# Minibinder design against a Chloroflexota pyridoxamine 5'-phosphate oxidase N-terminal domain-containing protein

The starting design was a 70-residue minibinder that lay against its target, a pyridoxamine 5'-phosphate oxidase N-terminal domain-containing protein from a Chloroflexota bacterium, mainly along its second helix. All structures and binding effects here were computed, not measured, and may be mistaken.

Target sequence (possibly one domain of the protein): MATSQAYEAEREVSAGEAERHREEIRAFISDWDRVATYLLTIRRDGRPLMRPVSAFVEGWTIQTVTQNVHLKTRQVRRNPVVAYLFSGLEARERGNDPVSVYVQGLAELVEDPAEVEAFYERRAAATGRPRGHPGDTYTPYVIRTTPQYLRAEGFTGRRHPVIYRDFPDLATAAQMP

Starting design: MDLTREEHIAYVERKAIEAVREMQETRRSKEPNPKVLHDIWAPIVNLQDVYGNLGKDPAALLRAARRALR

Co-folded model of the target and the binder:
Amino acid sequence: MATSQAYEAEREVSAGEAERHREEIRAFISDWDRVATYLLTIRRDGRPLMRPVSAFVEGWTIQTVTQNVHLKTRQVRRNPVVAYLFSGLEARERGNDPVSVYVQGLAELVEDPAEVEAFYERRAAATGRPRGHPGDTYTPYVIRTTPQYLRAEGFTGRRHPVIYRDFPDLATAAQMP
Amino acid sequence: MDLTREEHIAYVERKAIEAVREMQETRRSKEPNPKVLHDIWAPIVNLQDVYGNLGKDPAALLRAARRALR
């Protein structure tokens, strides 16, 4: 018997299932035109602050350009714990489940001008989009995040999320009754 | 960056006008792309944060930008 309040059965997924889910999830968060992306950082007082950002994914590294004057830059420098929410823009179509991916991880701030320049070049090459221009007024940096925890909705049907509690180790699936 | 506080405020106000104009133009298109609207919105939030750090009211930034475009 299932109740509306219970996520009762967690099971580990097989290595093959986990790999398939990881690849589907990676394809989703990498789909620049189809996701709205939000970055959560930690304020000095320990409270979260979230804002819309863009993210470029290389392998499993999630990267957001920032600038020296932005609050998120100072917050990441102080506390590398961050989270991303990737929200599917087209998930609202009839018959399709909403899809989203939540990632927690540790960020580093890439400040070396040569590395930042190389990032812009790599992103342009990989996406086929114009390189972008950081401007001369502010100093660009890259927030580069390595995932530690990942929760994905909508990848195994509407009934349960896929959860990597120690990403990229084997996932568990939580079921709703 | 070698701007006085007042020059920095003016810069942020100018960039806000540019971003709001782009938002208005995008919303007037036949079928505005929600990804494009999201991508314009992110810089606007950043400008508001900088404006607040400069001692100005972040909400006033957008009101001033909209007023300048009328």

At one end of helix 2, binder K35 and H38 hydrogen-bonded to the target's backbone. Further along, binder W41, A42 and V45 gathered around target P52, while binder N46, D49 and V50 met the target stretch from V69 to K72. The binder's M1, together with H8 and Y11 of helix 1, formed a second patch at target T137 and Y138.

Each mutant was made from the running best, initially the starting design, and compared with it.

## 1. H38->N

The replacement H38->N was predicted to be harmful. Binder H38, in helix 2, had rested against target A36, T37, Y38 and P52 and hydrogen-bonded to the backbone of T37 and V53. The mutant could not be placed reliably on the target. Asparagine can also form hydrogen bonds, but it is smaller and has no ring, so it probably could not both fill this site and reach the same backbone groups.

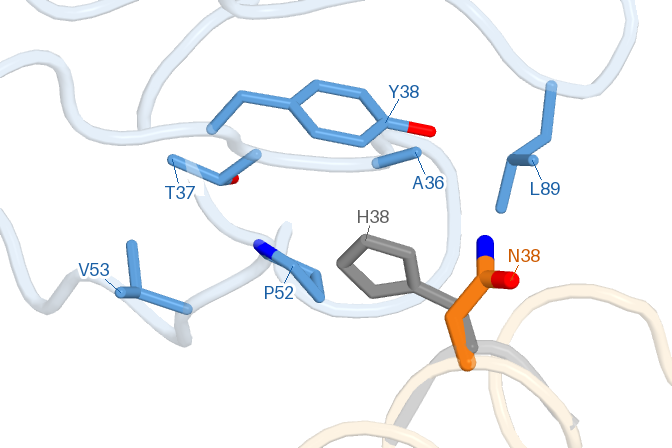
H38->N overlaid on the earlier pose near target A36, T37, Y38, P52 and V53, with the old side chain gray, the new one orange and target residues blue. The close-ups each come from a single predicted structure, whose polar contacts are dashed; the discussion ignores those that don't recur across predictions.

## 2. P34->L

With P34->L, the predicted effect was strongly negative. Binder P34, at the beginning of helix 2, had only grazed target L89, and the mutant's position was uncertain. So slight a contact does not explain the result. Proline often suits the start of a helix, and it may have helped to position the neighbouring binder K35.

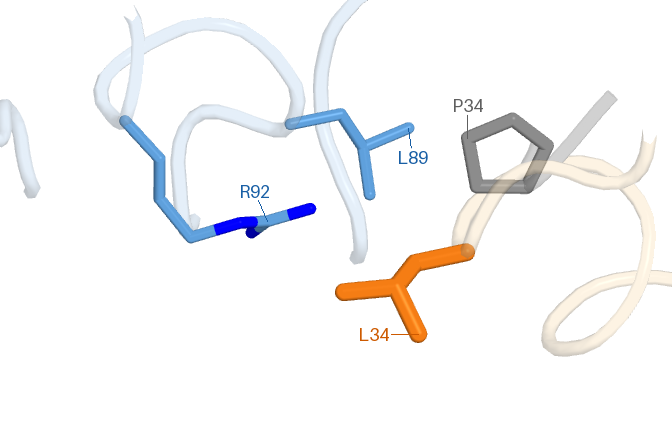
P34->L overlaid on the earlier pose, beside target L89 and R92.

## 3. N53->D

N53->D made the design much less likely to bind, by the model. Binder N53, at the far end of helix 2, had lightly brushed target V69 and L71, and no dependable arrangement emerged for the mutant. Aspartate keeps roughly the same shape while adding a negative charge, but those faint contacts do not show why this fared so poorly.

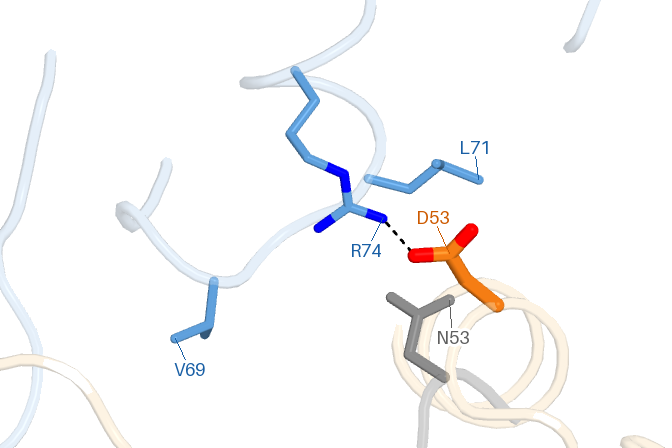
N53->D with target V69, L71 and R74.

## 4. N46->H/N53->Q

The pair N46->H/N53->Q was predicted to be very harmful. Binder N46, in helix 2, had leaned on target H70 and hydrogen-bonded to target K72, whereas binder N53 had little contact to lose. The mutant had no well-defined placement. A histidine ring might fit poorly beside H70 and K72, and glutamine moves the amide outward by one carbon, but the two effects could not be separated.

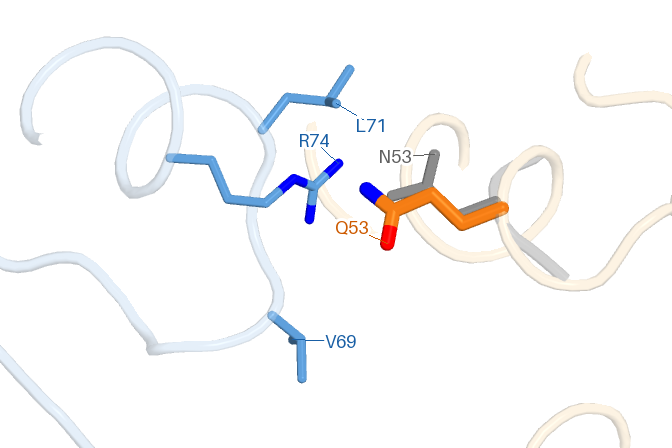
N53->Q overlaid on the earlier pose, near target V69, L71 and R74.

## 5. K35->M

K35->M had a large negative predicted effect. Binder K35 had lain against target W32, D33 and L89 and donated hydrogen bonds to the backbone of W32 and V35. Methionine offers a similarly long, flexible chain without the charged amino group. The mutant's docking was unreliable, which suggests that hydrophobic contact alone could not stand in for those bonds.

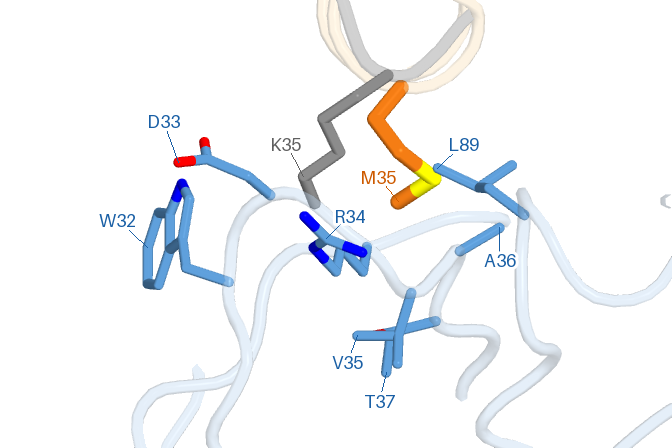
K35->M overlaid on the earlier pose, among target W32, D33, V35 and L89.

## 6. N46->G/N53->D

By the model, the N46->G/N53->D mutant was far less likely to bind. Glycine removed the binder side chain that had met target H70 and K72, and it also tends to loosen a helix. No trustworthy complex was obtained. Since N53->D had already done badly alone, the glycine's share of the loss was unclear.

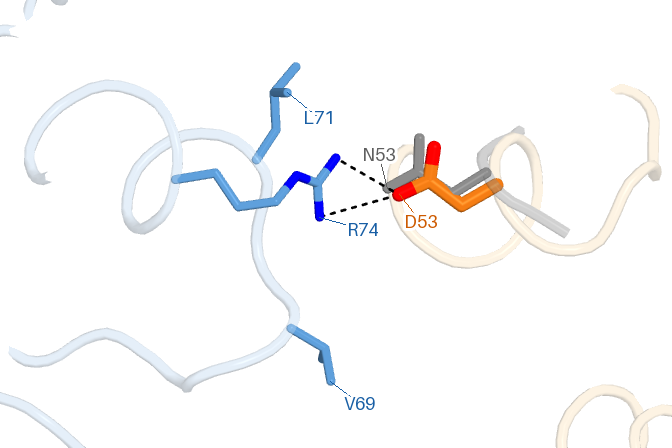
N53->D shown with nearby target V69, L71 and R74.

## 7. D39->P/N46->S

D39->P/N46->S was predicted to be strongly harmful. Binder D39 had made only marginal contact with target S54, but proline lacks a backbone NH and may have distorted helix 2 right beside binder H38. Serine at binder position 46 may also have been too short to reach target K72. Either could account for the mutant's uncertain placement.

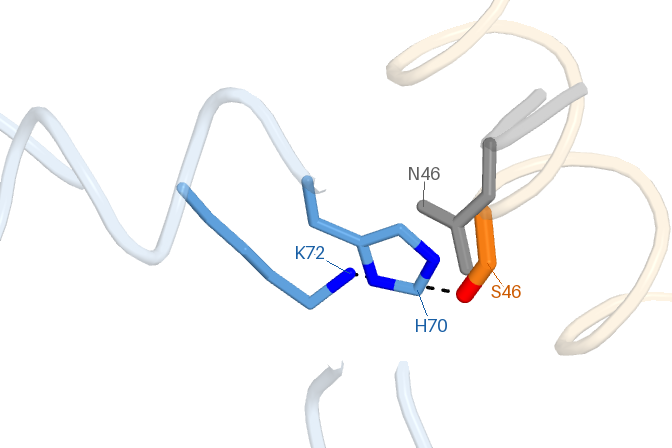
N46->S beside target H70 and K72.

## 8. M1->Q/N46->G

For M1->Q/N46->G, the predicted effect was negative. Binder M1, in the N-terminal loop, had rested on target T137 and Y138, and glutamine put a polar group in place of its hydrophobic end. Glycine again removed the side chain facing target H70 and K72. The mutant did not settle convincingly on the target, and neither replacement could be singled out.

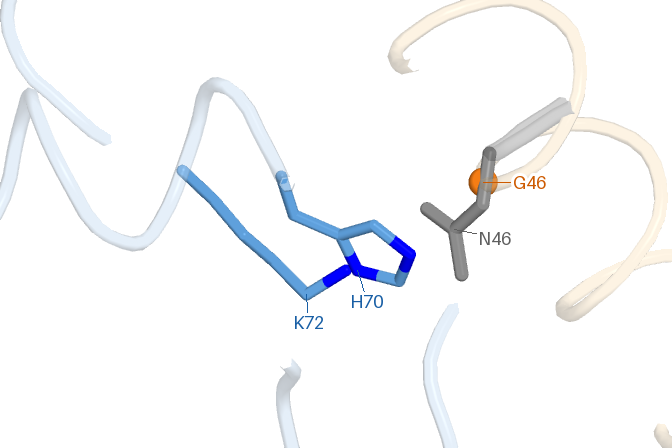
N46->G beside target H70 and K72.

## 9. N46->D/N53->D

N46->D/N53->D was predicted to be helpful, and this mutant became the running best. Binder D46 kept the contact with target H70 and formed a salt bridge with target K72, where asparagine had made a hydrogen bond. Binder D53 formed another with target R74. Elsewhere, binder D39 gained a hydrogen bond to target S54, and binder A42 came against target V53.

Two carboxylates plausibly complemented this positively charged patch. Yet N53->D had been unfavorable both alone and with glycine at position 46, so its value appeared to depend on context. Perhaps D46 held the helix where D53 could reach R74, although N46->D was never tested alone.

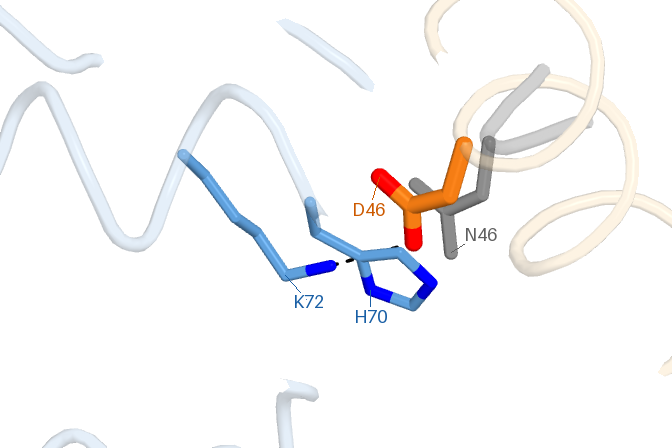
N46->D with target H70 and K72.

## 10. M1->Q/W41->L

Adding M1->Q/W41->L left the design much less likely to bind, by the model. In the running best, binder M1 had no lasting target contact, and binder W41 in helix 2 only skimmed target P52. The mutant's position could not be established. These weak contacts do not explain such a large loss, and it could not be assigned to either replacement.

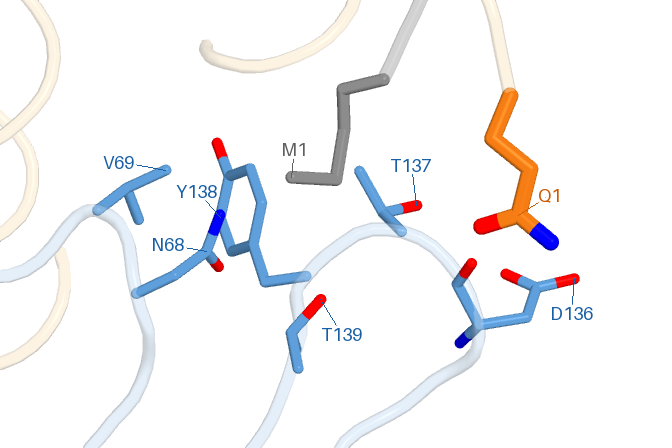
M1->Q overlaid on the earlier pose, near target V69, T137 and Y138.

## 11. Y11->W/K35->M

The predicted effect of Y11->W/K35->M was strongly negative. Binder Y11 in helix 1 had sat against target T137 and Y138, where a bulkier tryptophan might not fit. Methionine again removed the amino group that bonded to the backbone of target W32 and V35. The mutant lacked a credible placement, but K35->M had been damaging by itself earlier, so little could be learned about tryptophan.

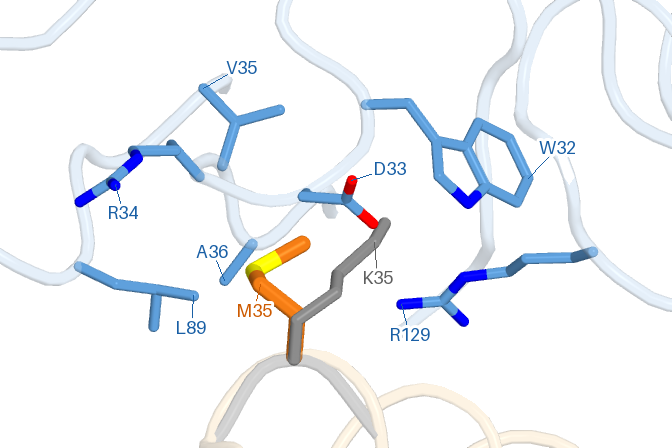
K35->M overlaid on the earlier pose, with target W32, D33, V35 and L89.

## 12. V36->R/D39->E

V36->R/D39->E, both in helix 2, was predicted to be highly harmful. Binder V36 had just brushed target R129, while binder D39 had formed a salt bridge with it and a hydrogen bond to target S54. How the mutant sat remained unresolved. The new arginine may have repelled R129, and glutamate, though still negative, may have been too long for the S54 bond.

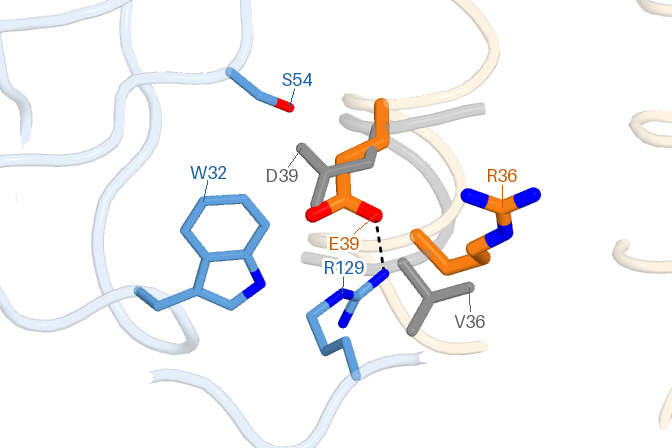
V36->R/D39->E near target W32, S54 and R129.

## 13. K35->F/D49->Y

With K35->F/D49->Y, the design was less likely to bind, by the model. It adopted a different pose. Binder F35 still touched target W32 and now met R123 and T127, but the lysine's backbone hydrogen bonds and its contacts with target D33 and L89 were gone. Binder Y49 lay against target L49, whereas D49 had lain against L71. Both aromatic rings found new surfaces, which apparently did not make up for the original arrangement.

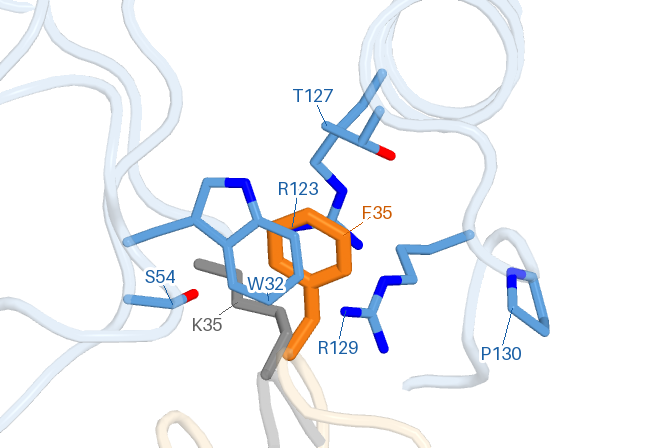
K35->F with target W32, R123, T127 and R129, the earlier binder superimposed on the mutant's pose.

## 14. I17->V/K56->E

I17->V/K56->E had a positive predicted effect and was carried forward as the running best. Neither binder position, 17 in helix 1 or 56 in the loop after helix 2, touched the target consistently before or after. Binder H8 regained the hydrogen bond and close contact with target Y138 seen in the starting design. A smaller side chain or a reversed charge may have subtly adjusted the binder, but direct contacts do not explain the gain.

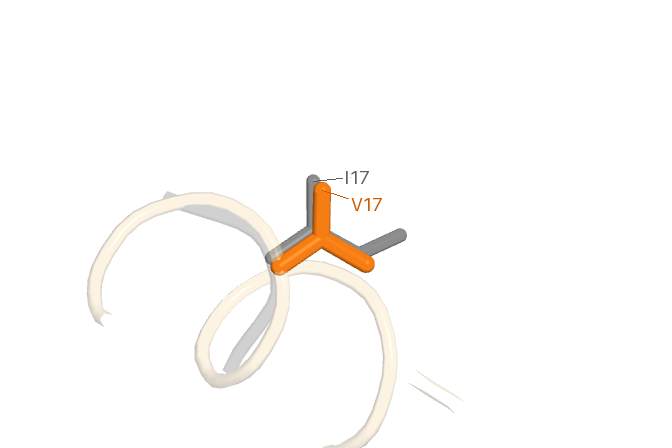
I17->V, with no target residue close enough to be drawn.

## 15. D39->N/D46->E

D39->N/D46->E was predicted to be very harmful. Binder D39 had hydrogen-bonded to target S54, and binder D46 had touched target H70 while pairing with K72. The mutant could not be positioned with any assurance. One replacement removed a charge at constant length, and the other added length at constant charge. At least one of the two sites therefore seemed to need aspartate quite specifically.

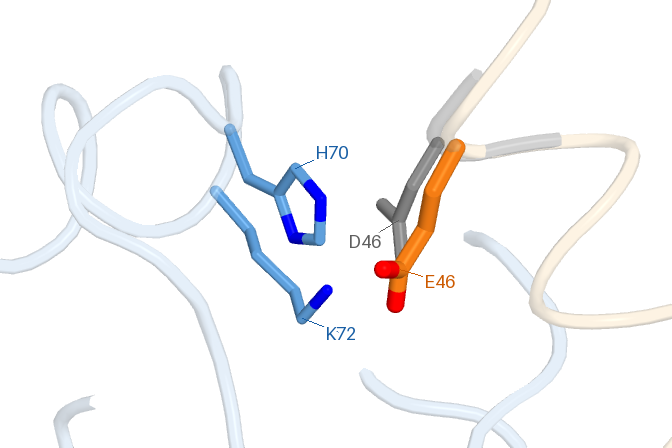
D46->E overlaid on the earlier pose, beside target H70 and K72.

## 16. W41->R

W41->R made the design more likely to bind, by the model, and gave a new running best. Binder R41 lay against target P52, as the tryptophan had. Binder V45 gained a contact with target R51 and binder D46 a hydrogen bond to target H70, while binder A42 lost its contact with P52. Arginine formed no salt bridge with the target. Its long, flexible chain may instead have covered the proline while letting helix 2 settle a little differently.

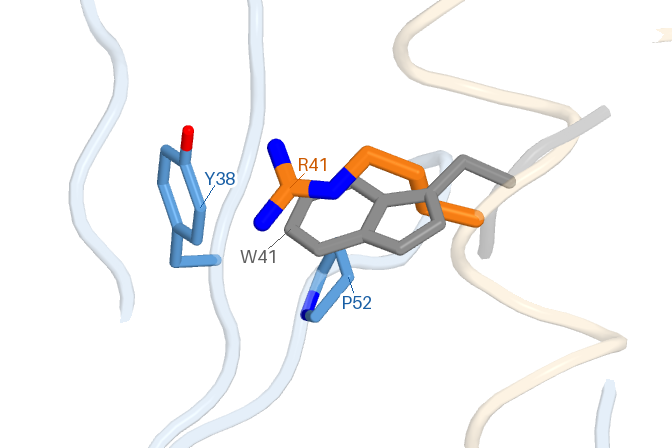
W41->R with target Y38 and P52.

## The final design and what the target favors

The best design overall was mutant 16, which carried I17->V/W41->R/N46->D/N53->D/K56->E. It was predicted to be far more likely to bind than the starting design, and its interface was modelled with confidence.

Final design: MDLTREEHIAYVERKAVEAVREMQETRRSKEPNPKVLHDIRAPIVDLQDVYGDLGEDPAALLRAARRALR

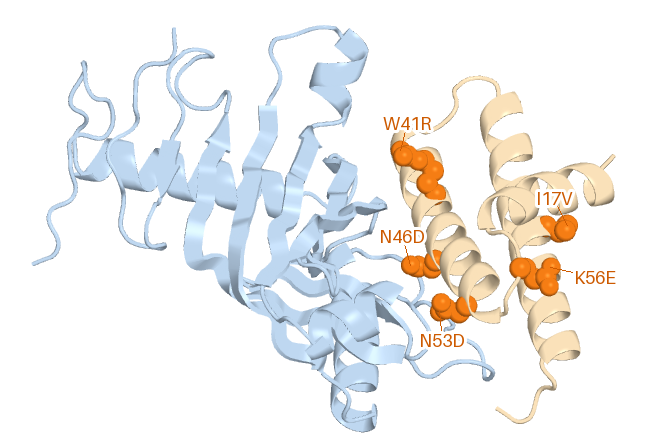
The whole final complex, with the target pale blue, the binder pale orange and side chains that differ from the start as orange spheres.

The predictions favored a helix anchored to the target's backbone by lysine at binder position 35 and histidine at 38, with proline retained at 34. They favored short acidic side chains along that helix: binder D39 facing target S54, D46 facing H70 and K72, and D53 facing R74, the last only in company with D46. At binder position 41, arginine was preferred to tryptophan against target P52.

The remaining contacts were retained without being tested singly. Binder V45 met target R51 and P52, binder D49 and V50 met target L71 and V69 respectively, and binder M1, H8 and Y11 covered the patch at target T137 and Y138.

The predictions argued against hydrophobic replacements for binder K35, a smaller amide at 38, leucine at 34 and a lone aspartate at 53. On the weaker evidence of paired replacements, they also disfavored proline within helix 2, arginine facing target R129, and changes to the length or charge of the aspartates at binder positions 39 and 46.